# Reading substitutions in a minibinder against a sorting nexin domain

The target is a Sorting nexin/Vps5-like C-terminal domain-containing protein from Polyporaceae.

Target sequence: MVEMLAMLQEMQKRKATKSSARSIAFQKERDALYTTARKKAEASLRDGMASLDKARALVSDLRAKEVTQEATLNQFRVILAEQNACVQTLLGHHTEVIEDLSHLRAAQINEASAMCVTLTAVVL

Starting binder: MRRLRRDFERIREEVERIARQRDPRAVVPRLERLLKILNRRADAALDYFAKNRDSHNPIGPLIDFMEAYLGAQQAIINAARRI

A model of the two together, with the target as the first chain:
């Protein structure tokens, strides 16, 4: 995701260099989208990794102790719910970014196509 | 128990295989599907242990199952990180 975002930002830069102030506005919107997406994904990743580390420490503790099977089952149900929520949130951010980038890309393609058709009609 | 551990190991291996693909459009939905399968299997395993907890069933197999589950969860996080 980070490498793909960096490549897309570079491509946007090149277009802004060749284009009008309208293209600069698109680049600005794209950069804001990348920054927001990266922050959300990094926060969710940090939360998921912290939750996983906490779960591993608890499991290690339970292995070393003589704890009832019922207490262990109850703790594992909590771990399952917490870990599932963290990872679902993380994957949801990736899906959202992919969809937002696709919409932005489609809008650029449609605008370029319209300009191409207009130029062809004028020149020919 | 051995079957449950093997199921989680297969899910972990599939996550790692999918993570080698470079297209996030293909990877993310497959990870979401594998996460649903993983959690459905984990819930079933916990229900099994709950029904069988009154025997001389040692806590070790339950711990081993959770370690395998967390290993699969780690693989999903690692795959998401690489995207």
């Amino acid at each position: 995701m980070v490498e793909m975002l960096a490549m897309l930002q570079e491509m946007q830069k090149r277009k802004a260099t060749k284009s009008s102030a309208r293209s600069i506005a698109f680049q600005k919107e794209r950069d804001a989208l990348y920054t927001t997406a990266r922050k959300k994904a990094e926060a969710s990743l940090r939360d998921g990794m912290a939750s996983l580390d906490k779960a591993r420490a608890l499991v290690s503790d339970l292995r070393a102790k003589e704890v009832t099977q019922e207490a262990t089952l109850n703790q594992f149900r909590v771990i399952l719910a917490e870990q599932n929520a963290c990872v679902q949130t993380l994957l949801g951010h990736h899906t959202e970014v992919i969809e937002d980038l696709s919409h932005l890309r489609a809008a650029q393609i449609n605008e370029a196509s319209a300009m191409c058709v207009t130029l062809t009609a004028v020149v020919l | 128990m051995r079957r449950l551990r093997r199921d989680f190991e297969r899910i972990r291996e599939e996550v790692e295989r999918i993570a080698r693909q470079r297209d996030p459009r293909a990877v993310v939905p497959r990870l979401e599907r594998l996460l649903k399968i993983l959690n459905r299997r984990a819930d079933a395993a916990l229900d099994y242990f709950a029904k069988n907890r009154d025997s001389h069933n040692p806590i070790g197999p339950l711990i081993d199952f959770m370690e395998a589950y967390l290993g699969a969860q780690q693989a999903i996080i690692n795959a998401a990180r690489r995207i």

Every structure and outcome here comes from computation, and none has been measured in an assay.

## Step 1: Ile59His + Leu62Phe

Q: What happens when Ile59His + Leu62Phe puts two rings early in the binder's third helix?

A: Predicted affinity decreases, and the starting design remains the running best. Binder Ile59 originally rests against target Thr72, and binder Leu62 against target Thr72, Leu73 and Phe76. The variant cannot be placed reliably, so contacts cannot tell us which ring is responsible.

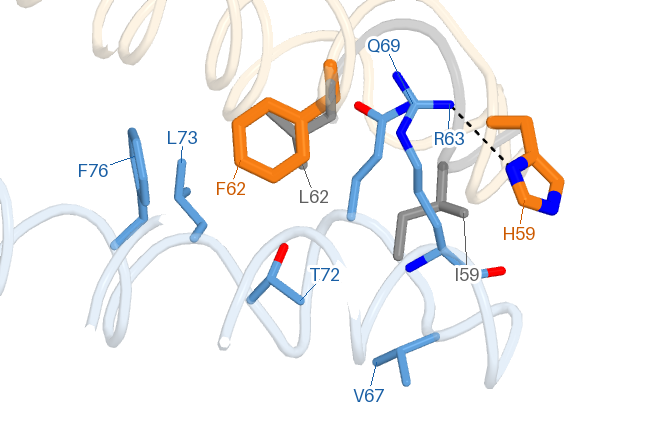
Ile59His + Leu62Phe, with old side chains gray, new ones orange, and target residues including Thr72, Leu73 and Phe76 blue. Dashes in these pictures mark polar contacts in a single prediction; the text counts only contacts that most of the models share.

## Step 2: Ile59Arg

Q: How does Ile59Arg, a long, positive side chain early in helix 3, fare?

A: The calculation strongly favors it, making this the running best. Where isoleucine meets target Thr72, arginine lies against target Val67 and hydrogen-bonds to the target backbone at Leu62 and Lys65, while its own backbone bonds to target Gln69. These bonds plausibly outweigh two losses: binder Asp47's salt bridge to target Arg77 and binder Phe49's contact with target Leu73.

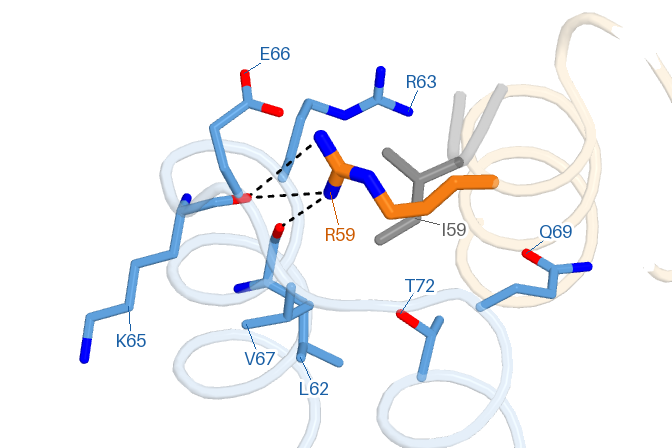
Ile59Arg beside target Leu62, Lys65, Val67, Gln69 and Thr72.

## Step 3: Glu32Arg + Ala45Val

Q: In helix 2, Glu32Arg + Ala45Val reverses a charge and enlarges a small side chain. Which way does the prediction move?

A: Predicted affinity increases, and both substitutions join the running best. Arg32 keeps glutamate's contact with target Leu91 and its hydrogen bond to target Thr95. Val45 grazes target Phe76, where alanine has no steady partner, and binder Tyr69 now meets that ring too. Closer packing there may help, but neither substitution is tested alone.

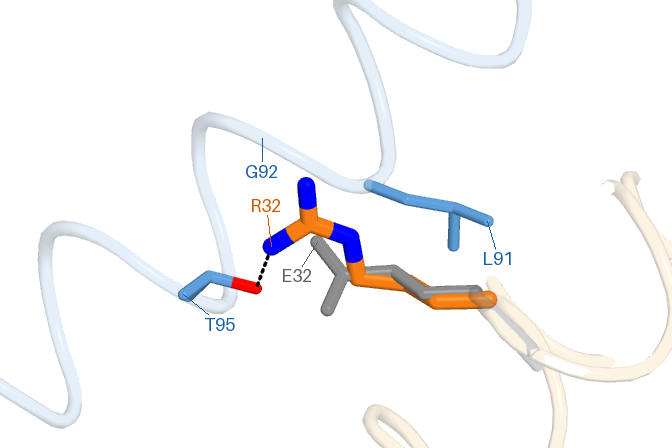
Glu32Arg with target Leu91, Gly92 and Thr95.

## Step 4: Glu67Gln

Q: Suppose Glu67Gln removes a charge from helix 3 while preserving shape. What follows?

A: It is disfavored by the calculation and dropped. Both side chains lean on target Val59, but the salt bridge to target Arg63 becomes a hydrogen bond. With size nearly unchanged, the negative charge itself appears to matter.

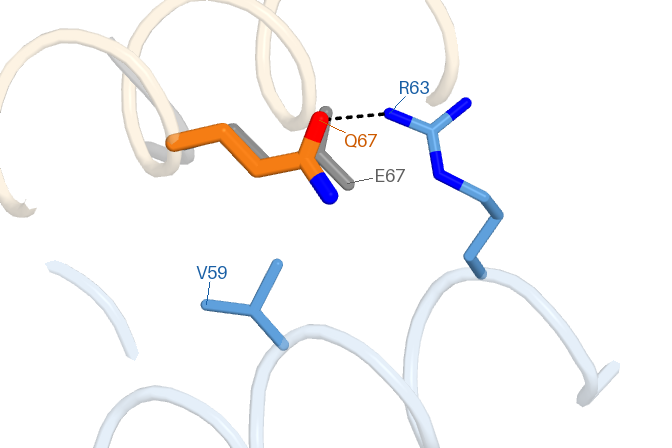
Glu67Gln next to target Val59 and Arg63.

## Step 5: Leu46Gln + Ile77Tyr

Q: What about Leu46Gln + Ile77Tyr, an amide in helix 2 and an aromatic ring in helix 3?

A: Predicted affinity decreases, so the running best stands. Gln46 retains target Phe76 and trades Arg77 for Leu80. Tyr77 keeps isoleucine's target partners Gly48, Leu52 and Val87, adds Leu45, Met49 and Leu90, and hydrogen-bonds to Gln83. More contacts need not mean a better fit: burying an amide may be costly, or the ring may displace its neighbors.

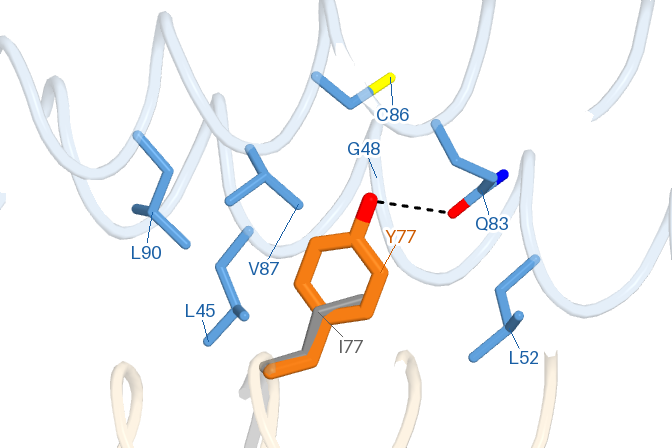
Ile77Tyr among target Leu45, Gly48, Leu52, Gln83, Val87 and Leu90.

## Step 6: Glu67Asp + Tyr69Ile

Q: Glu67Asp + Tyr69Ile shrinks two side chains of helix 3. What would you expect?

A: Predicted affinity decreases sharply, and neither is kept. Asp67 preserves the salt bridge to target Arg63 but loses Val59, while Ile69 meets target Phe76 and Leu80 as tyrosine does. Glutamate's length may matter alongside its charge, although losing the ring could also contribute.

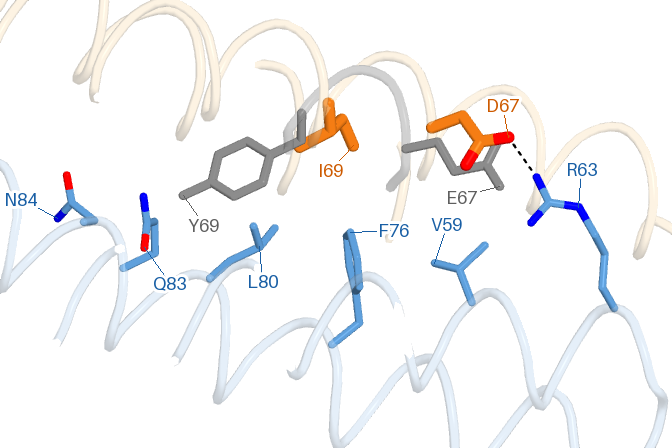
Glu67Asp + Tyr69Ile with target Val59, Arg63, Phe76 and Leu80.

## Step 7: Ile63Val + Glu67Trp

Q: How does helix 3 respond to Ile63Val + Glu67Trp, one residue smaller and the other larger?

A: The pair is strongly disfavored by the calculation and set aside. Val63 still reaches target Arg63 but lets go of target Leu62. Trp67 spreads over target Arg56, Val59 and Arg63, yet cannot form a salt bridge. That loss echoes step 4 and probably explains part of the result.

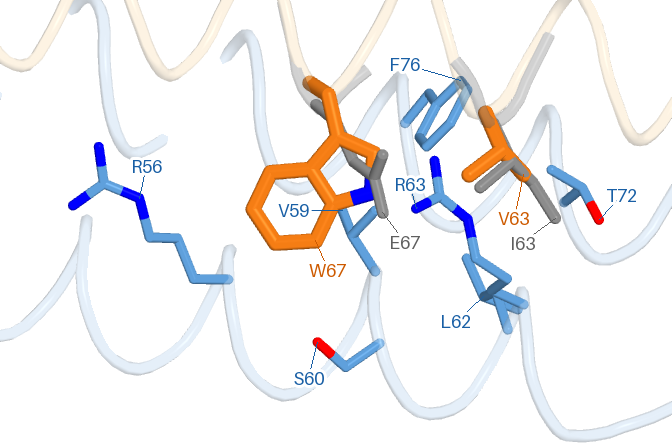
Ile63Val + Glu67Trp near target Arg56, Val59, Leu62 and Arg63.

## Step 8: Leu62Asn + Glu67Pro

Q: And if Leu62Asn + Glu67Pro brings an amide and a proline into that helix?

A: A large decrease in predicted affinity leaves the running best unchanged. Asn62 gives up leucine's hold on target Thr72, Leu73 and Phe76, and Pro67 only brushes target Arg63. Binder Arg59 also loses its bonds to the target backbone. Proline cannot donate a helical hydrogen bond, so distortion may compound the direct losses.

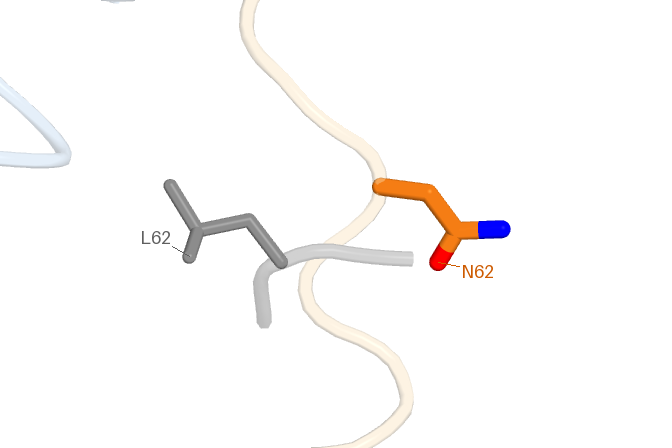
Leu62Asn, with the old binder laid onto the new pose and no target residue near enough to draw.

## Step 9: Leu62Ile

Q: Leu62Ile moves a side-chain branch in helix 3. What does that do?

A: Predicted affinity is about the same, and leucine stays. Isoleucine keeps target Thr72 and Leu73 while exchanging Phe76 for Gln69. The site seems to accept either hydrophobic shape at this size.

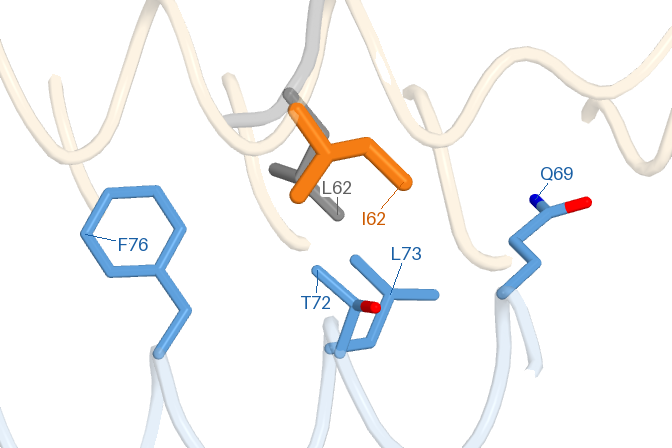
Leu62Ile beside target Gln69, Thr72, Leu73 and Phe76.

## Step 10: Val45Pro + Gln73Asn

Q: Where does Val45Pro + Gln73Asn lead, with proline in helix 2 and a shorter amide in helix 3?

A: The calculation strongly disfavors it, and both are discarded. Pro45 loses valine's light touch on target Phe76. Binder Gln73 sits against target Gln83, whereas Asn73 merely skims Gln83 and Val87. A disturbed helix and a shorter reach are both plausible causes.

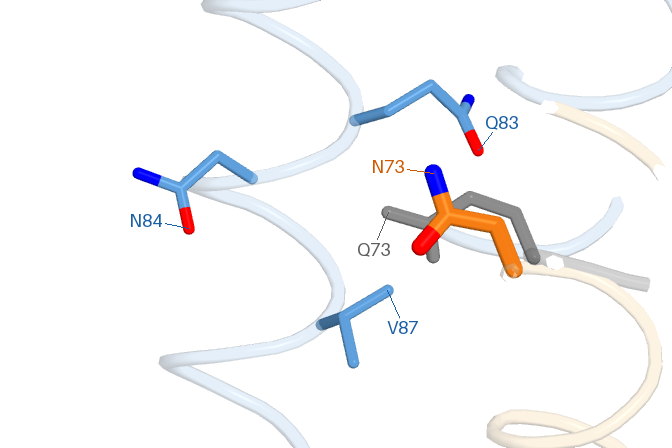
Gln73Asn with target Gln83, Asn84 and Val87.

## Step 11: Arg59Lys

Q: What comes of Arg59Lys, exchanging positive residues early in helix 3?

A: The calculation has no clear preference, so arginine remains. Lysine retains the hydrogen bonds to the target backbone at Leu62 and Lys65, though not at Val67. A long, positive hydrogen-bond donor appears to be the useful feature, as would suit backbone carbonyls at the end of a target helix.

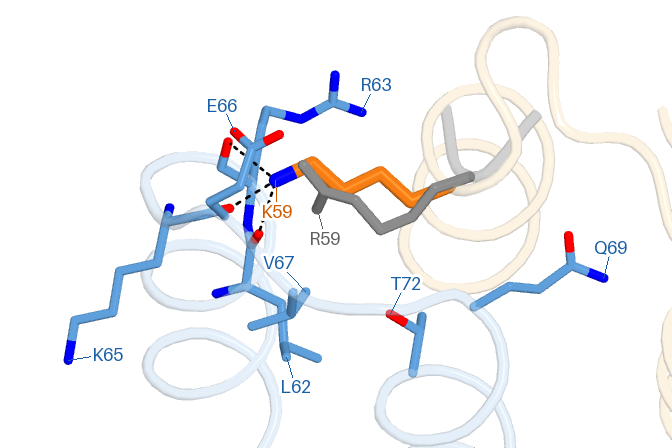
Arg59Lys near target Leu62, Lys65, Glu66 and Val67.

## Step 12: Gln74Arg + Arg81His

Q: Farther along helix 3, how does Gln74Arg + Arg81His compare?

A: Predicted affinity decreases, and the pair is dropped. Arg74 keeps target Leu52, but replaces glutamine's hydrogen bond to target Arg56 with a close approach of like charges. His81 meets target Leu45 as arginine does. Repulsion is a reasonable explanation, though it is not isolated here.

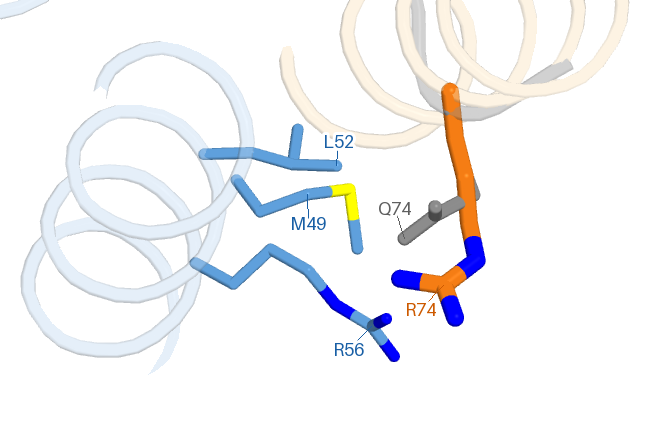
Gln74Arg alongside target Met49, Leu52 and Arg56.

## Step 13: Ile76Gln

Q: Ile76Gln makes a hydrophobic position in helix 3 polar. What is the effect?

A: This substitution is disfavored by the calculation, so isoleucine stays. Isoleucine lightly touches target Val87 and Leu91, while glutamine settles against Val87. Those hydrocarbon side chains offer an amide no hydrogen bonds, which may make shedding its water costly.

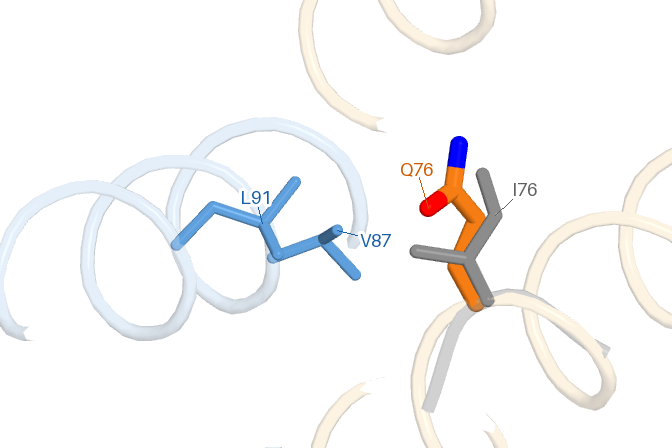
Ile76Gln with target Val87 and Leu91.

## Step 14: Arg53Tyr + Met66Tyr

Q: What if Arg53Tyr + Met66Tyr places tyrosines in the connecting loop and helix 3?

A: Predicted affinity decreases greatly, and neither is carried forward. In the running best, Arg53 forms a salt bridge with target Glu70, and Met66 nestles among target Val59, Leu62 and Phe76. The variant has no dependable placement, so its contacts are unknown. A rigid ring may not fit where flexible methionine does.

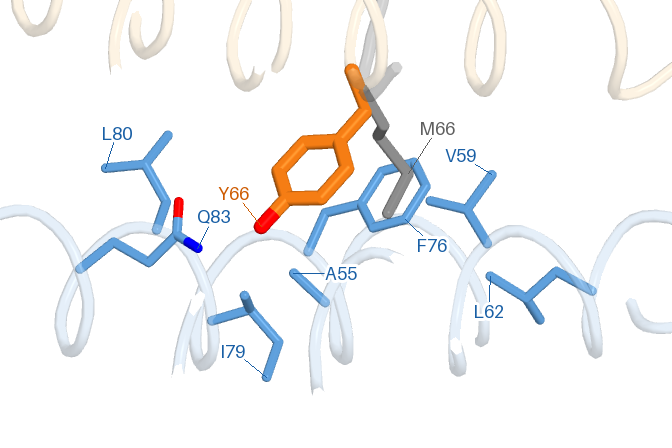
Met66Tyr amid target Val59, Leu62, Phe76 and Ile79.

## Step 15: Ala50Gln + Arg53His

Q: Ala50Gln + Arg53His alters the end of helix 2 and the following loop. How does it fare?

A: Predicted affinity hardly moves, and the running best holds. Alanine's faint contacts with target Leu73 and Arg77 give way to a hydrogen bond to Arg77. His53 loses the salt bridge to target Glu70 and just reaches Gln69. The changes may cancel, or both may matter little.

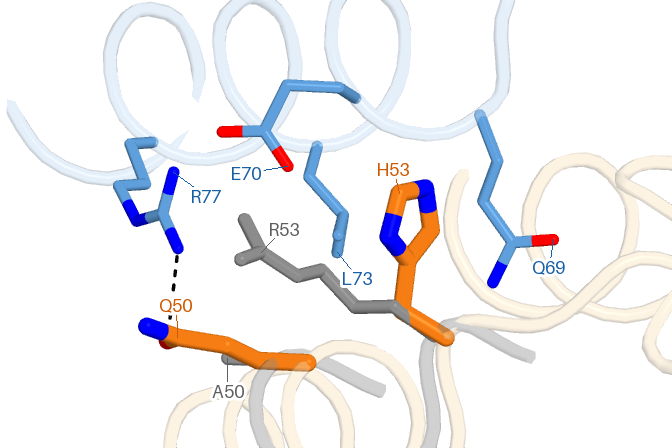
Ala50Gln + Arg53His beside target Gln69, Glu70, Leu73 and Arg77.

## Step 16: Val28Leu + Ala80Val

Q: What results when Val28Leu + Ala80Val enlarges hydrophobic residues in helices 2 and 3?

A: The pair is favored by the calculation and enters the running best. Leu28 keeps target His94 but releases Ile98, while Val80 adds His94 to alanine's contact with target Leu90. Binder Leu35 and Ile76 also gain target Leu91. Together the substitutions seem to fill this end of the interface more snugly.

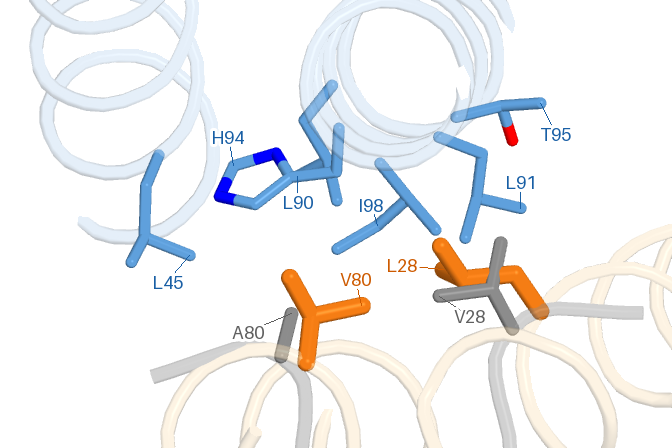
Val28Leu + Ala80Val with target Leu90, Leu91, His94 and Ile98.

## Step 17: Ala42Lys + Met66Ser

Q: Consider Ala42Lys + Met66Ser, a charge in helix 2 and a small polar residue in helix 3. What happens?

A: Predicted affinity decreases steeply, and both are left behind. Beforehand, binder Ala42 faces target Leu80 and binder Met66 contacts target Val59, Leu62 and Phe76. The new arrangement is too uncertain to read. Lysine might crowd a hydrophobic surface, and serine might leave a cavity.

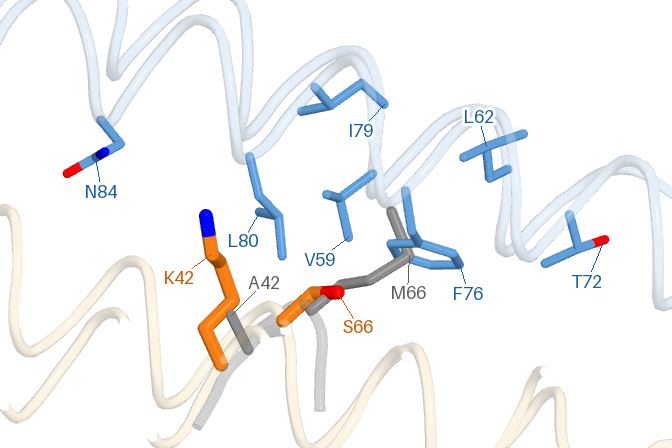
Ala42Lys + Met66Ser near target Val59, Leu62, Phe76 and Leu80.

## Step 18: Arg32Gln + Asn57Gln

Q: How does Arg32Gln + Asn57Gln, with glutamines in helix 2 and the loop, turn out?

A: Predicted affinity is essentially unchanged, and neither is adopted. Binder position 32 still lies against target Leu91, and position 57 still grazes target Gln69. A positive charge at 32 therefore seems dispensable.

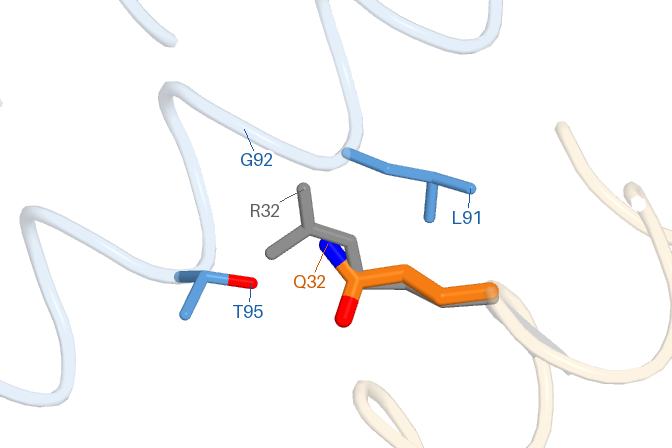
Arg32Gln beside target Leu91, Gly92 and Thr95.

## What this target wants from a binder

The overall best design comes from step 16 and carries Val28Leu + Glu32Arg + Ala45Val + Ile59Arg + Ala80Val. Its predicted affinity is far above the starting design's, and its interface is modelled with confidence.

Final binder: MRRLRRDFERIREEVERIARQRDPRAVLPRLRRLLKILNRRADAVLDYFAKNRDSHNPRGPLIDFMEAYLGAQQAIINAVRRI

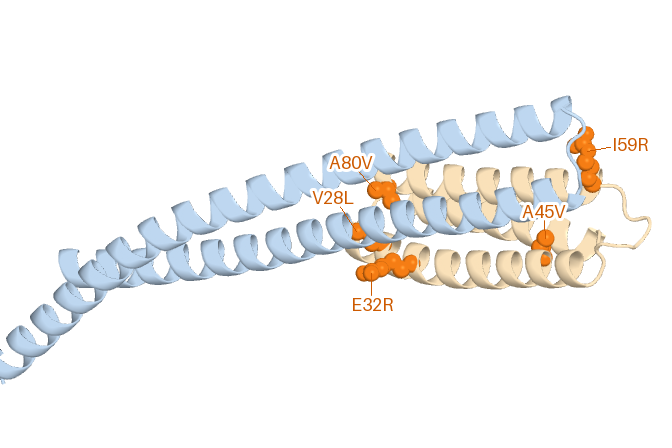
The whole final complex, with the target pale blue, the binder pale orange, and side chains that differ from the start as orange spheres.

The predictions favor two binder helices laid along the target's hydrophobic stripe. Binder Ala42, Leu46, Leu62, Ile63, Met66 and Tyr69 cover the region around target Leu62, Phe76 and Leu80, with isoleucine tolerated at binder position 62. Binder Leu70 and Ile77 cover target Leu52. Around target Leu91 and His94, the calculation prefers isoleucine to glutamine at binder position 76, and favors the modestly larger Leu28 and Val80 as a pair.

The clearest polar preferences are arginine or lysine at binder position 59, reaching the target backbone, and glutamate at 67, pairing with target Arg63 while touching Val59. Binder positions 32, 50, 53 and 57 appear more permissive.

The predictions argue against neutralizing binder Glu67. On the less certain evidence of paired substitutions, they also discourage proline within these helices, polar residues at 42, 46 or 62, much larger or smaller residues at 66, and a positive charge at 74 beside target Arg56.